# Antibody designs against a LuxR-related regulator

The target is the LuxR C-terminal-related transcriptional regulator from Cohnella ginsengisoli.

Target sequence: MPSEPLTPREREVARRLVMGETNAQIGASLYMSEAAVKKHVNAMLSKYGLRNRTQLAARLLEKGAERLGH

Starting Fv, numbered sequentially along each chain: VH: EVQLVQSGPELKKPGASVKVSCKASGYNSNAPILNWVRQAPGQGLEWMGWINMSTGMLTYADDFKGRFVFSLDTSVSTAYLQISSLKAEDTAVYYCEREGVESNWGQGTLVTVSS VL: DIQVTQSPSSLSASVGDRVTITCITSTDVLSQLNWYQQKPGKVPKLLISGATNLAPGVPSRFSGSGSGTDFTLTISSLQPEDVATYYCLQSFLPLSTFGQGTKVEIK

In silico complex, binder last:
Amino acid sequence: MPSEPLTPREREVARRLVMGETNAQIGASLYMSEAAVKKHVNAMLSKYGLRNRTQLAARLLEKGAERLGH
Amino acid sequence: EVQLVQSGPELKKPGASVKVSCKASGYNSNAPILNWVRQAPGQGLEWMGWINMSTGMLTYADDFKGRFVFSLDTSVSTAYLQISSLKAEDTAVYYCEREGVESNWGQGTLVTVSS
Amino acid sequence: DIQVTQSPSSLSASVGDRVTITCITSTDVLSQLNWYQQKPGKVPKLLISGATNLAPGVPSRFSGSGSGTDFTLTISSLQPEDVATYYCLQSFLPLSTFGQGTKVEIK
Repeated sequence: MPSEPLTPREREVARRLVMGETNAQIGASLYMSEAAVKKHVNAMLSKYGLRNRTQLAARLLEKGAERLGH
Repeated sequence: EVQLVQSGPELKKPGASVKVSCKASGYNSNAPILNWVRQAPGQGLEWMGWINMSTGMLTYADDFKGRFVFSLDTSVSTAYLQISSLKAEDTAVYYCEREGVESNWGQGTLVTVSS
Repeated sequence: DIQVTQSPSSLSASVGDRVTITCITSTDVLSQLNWYQQKPGKVPKLLISGATNLAPGVPSRFSGSGSGTDFTLTISSLQPEDVATYYCLQSFLPLSTFGQGTKVEIK
């Protein structure tokens, strides 16, 4: 469980992150700067207590599957 | 400006295979996620899955795990949908869609499977 | 899989009427829900992303609301060019699911 809920912008970034987009690609897709994307990724890493993007992607996919009951 | 141009209509017999192409022309690689969506005649939209055109990472919807295969040729910025062992119920328009706030749809490819 | 139930399946209304279309998901999708418009013979077009965000170029009479499992697309004043089938799409990872669609017609 994250230490606090993801914000709407963090949720948009999370979807793109698990689909394999880079921070630059996420920025282009969501009309935000690469720096802003990095800030959202770091906020999510902090909320989950994770060290890197790969761990975050795995955790987000795991949580999605749990919500679907699979 | 990105345009998605799909291959032309296909008429196939049951048991055959078909390969639909979706070329991202006029491009850039900044929006790499491509969805495949099916619409049978007179029916609603069905999401089939996505592929990341930069990495090849992909996911299929449960109903499309098996005979449906997404692939890429990155040298020509083209995604493919291959359907094997075609059945009459595969008759539909198949769309590719570039995911993003400025969602772009290909024009659709009609695949007709008839004896 | 997340089930998506869209209602009504069809409706008929007069020009100027307020139209509402609902989409109910089987689980919380964290507002990852889009609305699409498909006019007869045309490709689908994105209207609303993230439950509430109006896509570029979409008229302001279209709006999206809701959170959790209950979502609504509203057309504040129906126009003749709004004749179409409308679809919601939940996009909560890892999969997406379209609703069954709502056909909107003018009386």

Nothing here is measured in a lab: the structures are predicted, and each effect is judged from those predictions.

## Heavy-chain E102Y

In CDR-H3, Glu102 hydrogen-bonds to and rests against the target's Tyr31. Tyrosine is expected to make little difference, so the starting design stays. The ring keeps the packing without the hydrogen bond, suggesting that bond is dispensable.

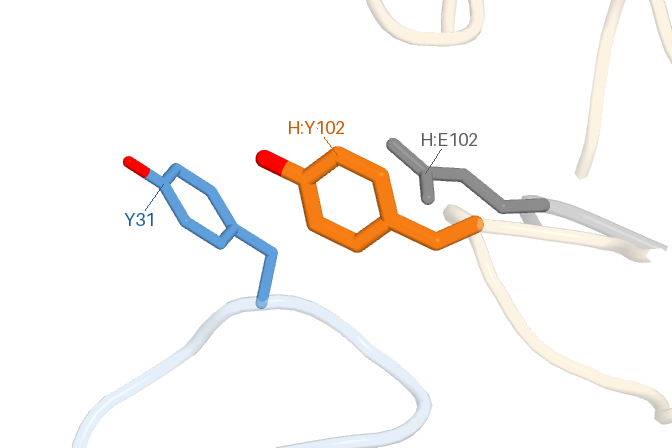
Heavy-chain E102Y beside target Tyr31, with the old side chain gray, the new one orange and target residues blue. Each close-up shows one of several predicted models, with close polar atoms joined by dashes; some don't hold up in repeat predictions, and the text doesn't count them.

## Heavy-chain P32S

Pro32 in CDR-H1 lies against target Glu21 and Gln25. The expected effect of serine is neutral, and it is not kept. A backbone hydrogen bond to Glu21 replaces the packing, perhaps an even trade.

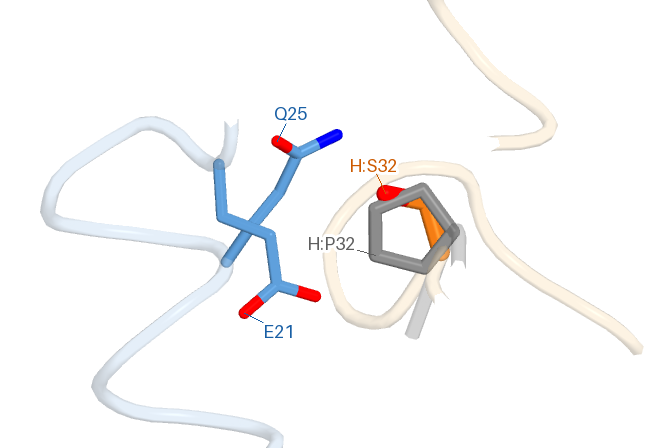
Heavy-chain P32S with target Glu21 and Gln25.

## Heavy-chain E99D

Glu99 in CDR-H3 forms a salt bridge with target Arg15 and leans on Arg16. Aspartate is expected to help, making this the best design so far. The shorter acid bridges to both helix arginines, while heavy-chain Val101 gains a backbone hydrogen bond with target Ser29 and packs against Leu30. Better charge pairing and a snugger loop probably explain the gain.

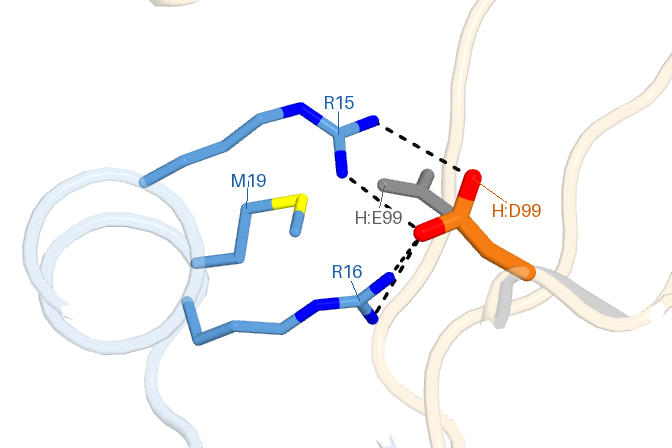
Heavy-chain E99D with target Arg15, Arg16 and Met19.

## Heavy-chain S54M and G100L, light-chain S96N

Heavy-chain Ser54 hydrogen-bonds to target Gln25, and Gly100 grazes Arg16 and Ser29. Light-chain Ser96 only brushes Arg15. Together the changes are expected to hurt and are dropped. Leu100 packs against target Ser29 and Asn96 stays peripheral, but Met54 loses the Gln25 bond and heavy-chain Val101 loses its bond with Ser29. Either loss could contribute.

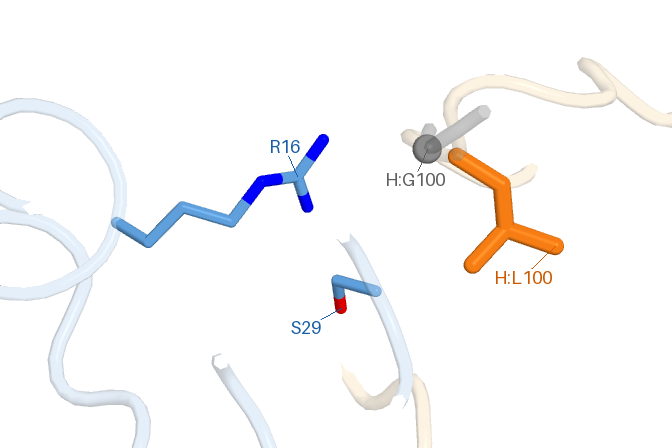
Heavy-chain G100L with target Arg16 and Ser29.

## Heavy-chain D99P

Asp99 pairs with target Arg15 and Arg16. Proline is expected to hurt badly and is discarded. No reliable bound arrangement emerges, plausibly because proline removes the charge and constrains the CDR-H3 backbone.

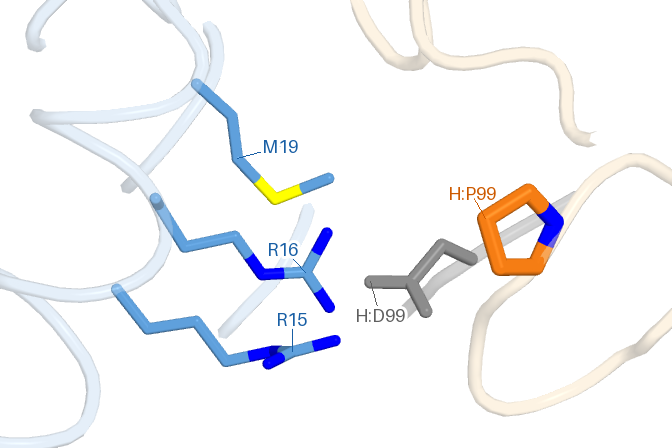
Heavy-chain D99P with target Arg15, Arg16 and Met19.

## Heavy-chain T55Y

Thr55 in CDR-H2 sits at the fringe, just reaching target Gly20. This change is expected to hurt and is set aside. Tyrosine merely skims Gly20 and Thr22, and the contacts do not explain the decline.

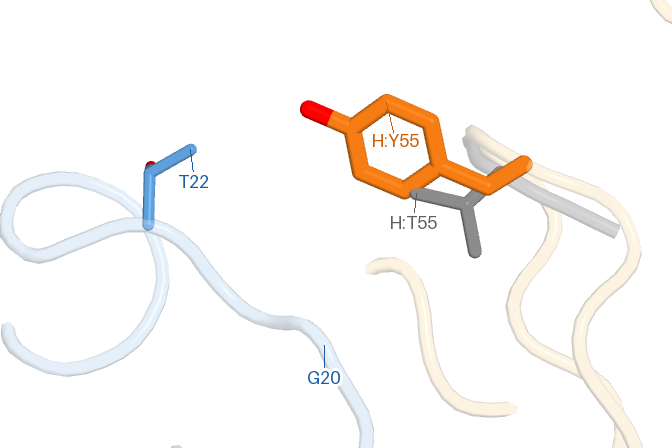
Heavy-chain T55Y with target Gly20 and Thr22.

## Heavy-chain N52H, light-chain D28Y and L30N

Heavy-chain Asn52 in CDR-H2 hydrogen-bonds to the backbone of target Met19 and Gly20. In light-chain CDR-L1, Asp28 has no stable contact, while Leu30 meets target Arg11 through packing and a backbone hydrogen bond. The combination is expected to hurt severely and is rejected. The complex is too uncertain to interpret, and no single change can be blamed.

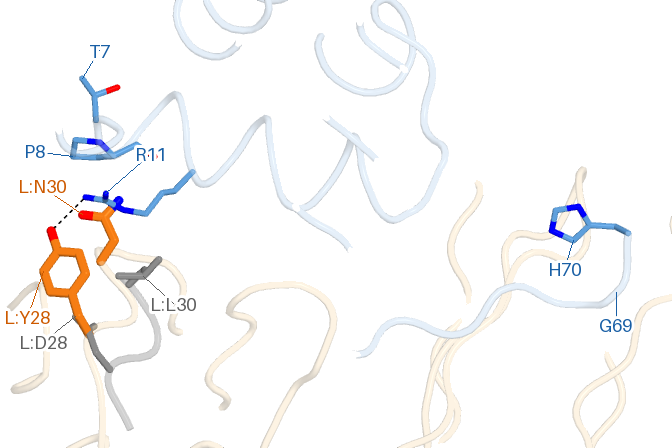
Light-chain L30N and D28Y with target Thr7, Pro8, Arg11, Gly69 and His70.

## Light-chain L93N

Leu93 in CDR-L3 rests on target Arg15 and Val18. Asparagine is expected neither to help nor to hurt, so leucine stays. Val18 contact survives, and light-chain Pro94 now reaches target Leu68, possibly offsetting the lost packing on Arg15.

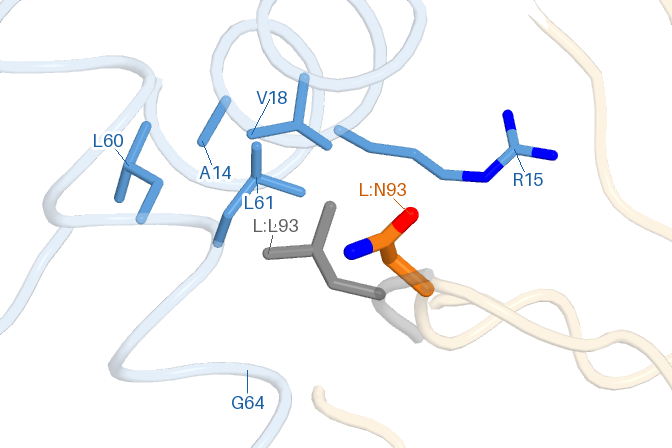
Light-chain L93N with target Arg15, Val18, Leu60 and Leu61.

## Heavy-chain P32L and N52P, light-chain D28E

Heavy-chain Pro32 packs against target Glu21 and Gln25, and Asn52 bonds to the Met19 and Gly20 backbone. Light-chain Asp28 makes no lasting contact. This design is expected to hurt binding greatly and goes no further. The prediction settles on no trustworthy complex. Losing Asn52's hydrogen bonds is one candidate cause, but the changes are not separated here.

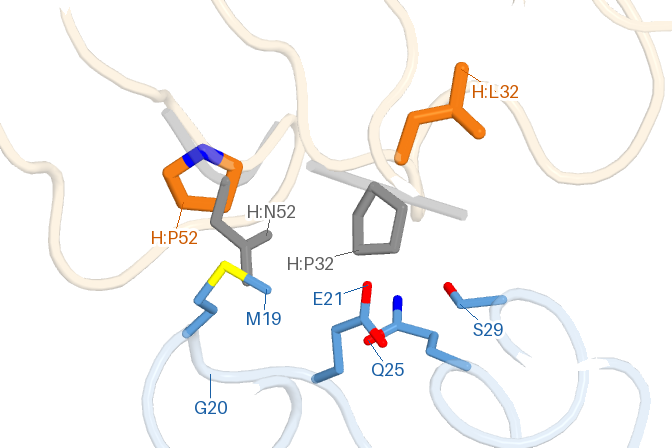
Heavy-chain N52P and P32L, overlaid on the earlier design's pose, with target Met19, Gly20, Glu21 and Gln25.

## Light-chain P94L

Pro94 in CDR-L3 has no consistent contact with the target. Leucine is expected to help greatly, and this becomes the best design so far. It packs against target Val18 and Leu61, likely covering a hydrophobic helical surface that proline leaves unused. Light-chain Gln32 also gains contact with target Arg11, although Leu30 gives up its hydrogen bond there and Leu93 leaves Arg15.

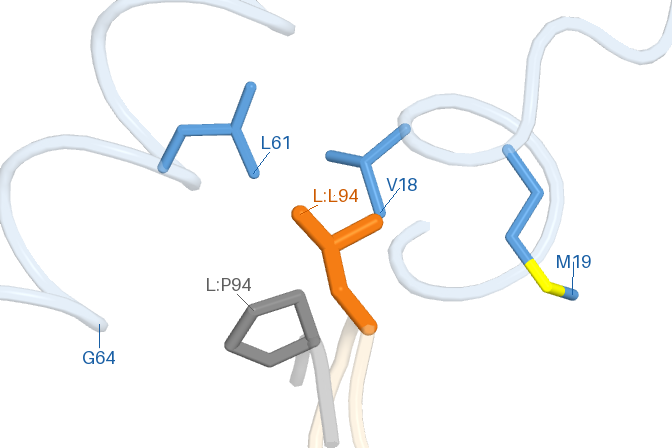
Light-chain P94L with target Val18, Met19, Leu61 and Gly64.

## Heavy-chain G100S and E102R, light-chain Q32I

Heavy-chain Gly100 lightly touches target Arg16 and Ser29, and Glu102 now only grazes Tyr31. Light-chain Gln32 in CDR-L1 lies against target Arg11. Jointly the changes are expected to help, and all are carried forward.

Ser100 hydrogen-bonds to the backbone of target Ser29, Arg102 packs against Tyr31, and Ile32 spreads across Arg11, Glu12 and Arg15, whose side-chain stems offer nonpolar surface. Heavy-chain Asp99 adds a backbone hydrogen bond to Arg16, while light-chain Ser91 loses one to Arg15. The benefit cannot be assigned to any one change.

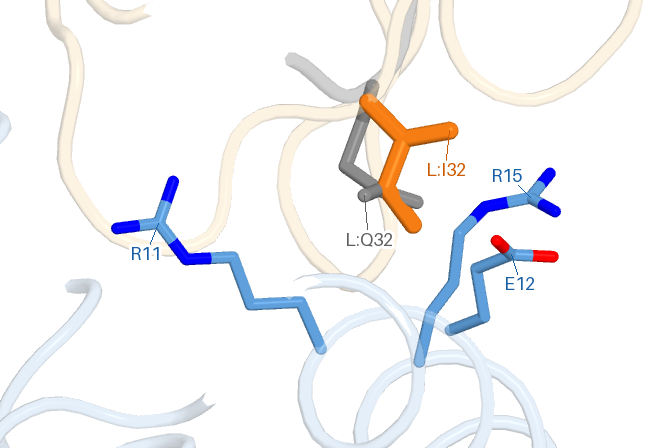
Light-chain Q32I with target Arg11, Glu12 and Arg15.

## Heavy-chain N52W and D99I, light-chain S91Y

Heavy-chain Asn52 bonds to the backbone of target Met19, and Asp99 bridges Arg15 and Arg16. Light-chain Ser91 in CDR-L3 sits against Arg15. These changes are expected to hurt heavily, so none is kept. No dependable binding mode is predicted. Removing the acid while adding bulk at close contacts may be too disruptive.

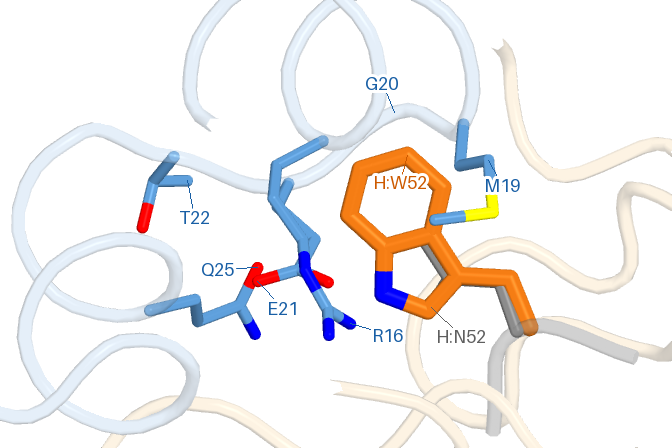
Heavy-chain N52W, overlaid on the earlier design's pose, with target Met19, Gly20, Glu21 and Gln25.

## Heavy-chain N52P

Asn52, bonded to the target's Met19 backbone, now changes alone. Proline is expected to hurt, and asparagine stays. Pro52 cannot donate a hydrogen bond and holds no stable contact. CDR-H1 also shifts, with Pro32 leaving target Glu21 and Gln25. Asn52 therefore seems to help position this side of the interface.

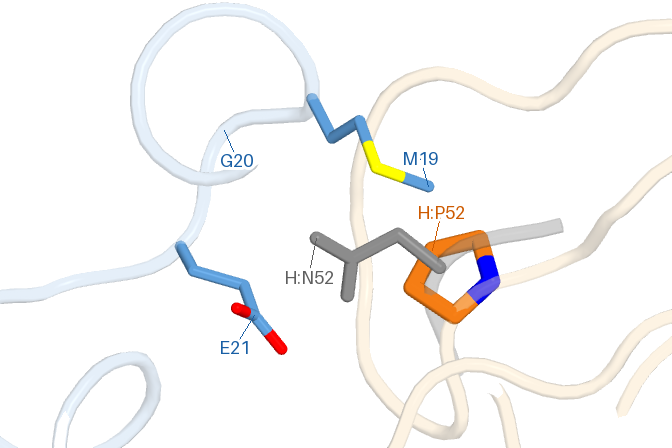
Heavy-chain N52P with target Met19, Gly20 and Glu21.

## Heavy-chain S100L

Ser100 nestles against target Ser29 and hydrogen-bonds to its backbone. Swapping in leucine is expected to hurt, so serine remains. Packing persists but the bond disappears. Both designs that introduce Leu100 fall back, suggesting this spot suits a small residue, preferably one with a hydroxyl.

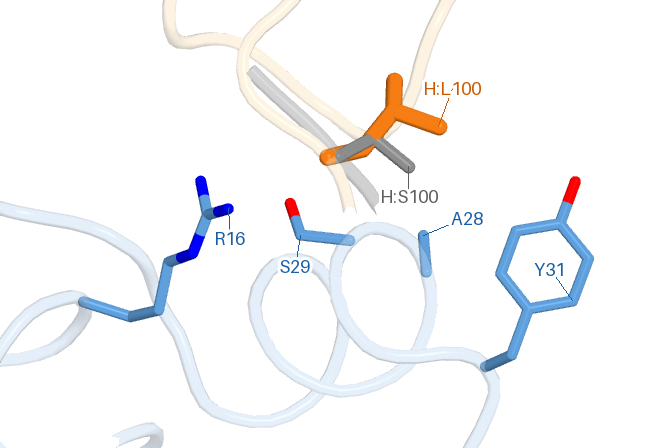
Heavy-chain S100L with target Arg16, Ala28, Ser29 and Tyr31.

## Light-chain D28G, L30I and L95I

Asp28 now has a backbone hydrogen bond to target Arg11, Leu30 rests on Leu6 and Leu60, and Leu95 in CDR-L3 brushes Leu68. No appreciable effect is expected, and the changes are not adopted. Gly28 and Ile30 make only glancing contacts, and Ile95 none that lasts, so these edge interactions probably contribute little.

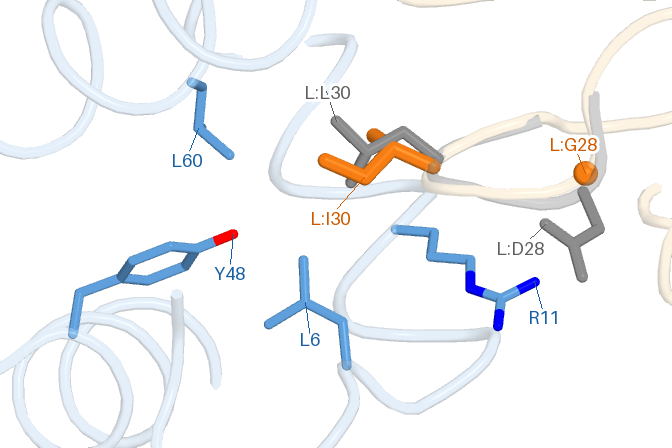
Light-chain L30I and D28G with target Leu6, Arg11, Tyr48 and Leu60.

## Heavy-chain S29T

Ser29 in CDR-H1 has no persistent target contact at this stage. Threonine is expected to leave binding about the same and is not retained. It also stays clear of the target, which likely explains the tolerance.

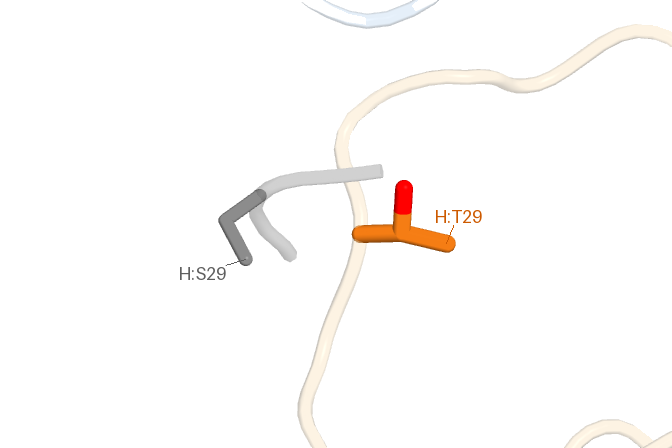
Heavy-chain S29T, with no target residue near enough to draw.

## The resulting design

The best design overall carries heavy-chain E99D, G100S and E102R with light-chain Q32I and P94L. Its interface is confidently predicted, and it is expected to bind far better than the starting design.

Final sequence: VH: EVQLVQSGPELKKPGASVKVSCKASGYNSNAPILNWVRQAPGQGLEWMGWINMSTGMLTYADDFKGRFVFSLDTSVSTAYLQISSLKAEDTAVYYCERDSVRSNWGQGTLVTVSS VL: DIQVTQSPSSLSASVGDRVTITCITSTDVLSILNWYQQKPGKVPKLLISGATNLAPGVPSRFSGSGSGTDFTLTISSLQPEDVATYYCLQSFLLLSTFGQGTKVEIK

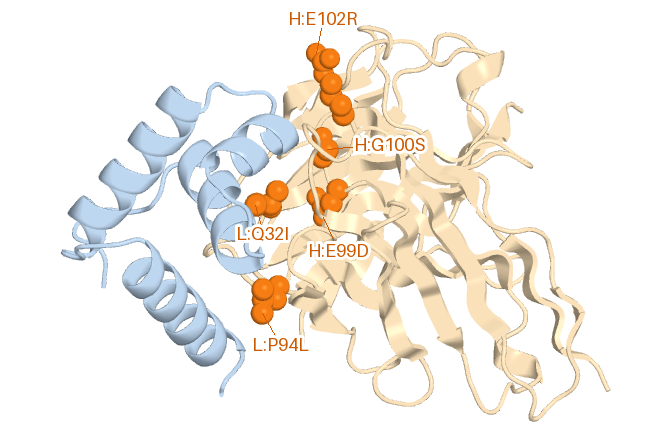
The final complex, with the target pale blue, the binder pale orange and side chains that differ from the start as orange spheres.

## What the target wants

The predictions favor a short acid at heavy-chain 99 to pair with target Arg15 and Arg16, and a hydrophobic leucine at light-chain 94 to cover Val18 and Leu61. They also favor small hydrogen-bond donors facing the target's backbone: heavy-chain Asn52 at Met19 and Ser100 at Ser29.

Around these, heavy-chain Ile33, Trp50 and Met57 surround target Met19, and Ser54 bonds to Gln25, though none is changed alone. Light-chain Ile32 and heavy-chain Arg102 add packing but are supported only as part of a group.

The predictions disfavor proline at heavy-chain 52 or 99, leucine at 100 and tyrosine at 55. Every design that replaces Asn52 or removes the acid at 99 is expected to bind less well. Heavy-chain 29, 32 and 102 and light-chain 93 appear more forgiving, at least for the substitutions tried.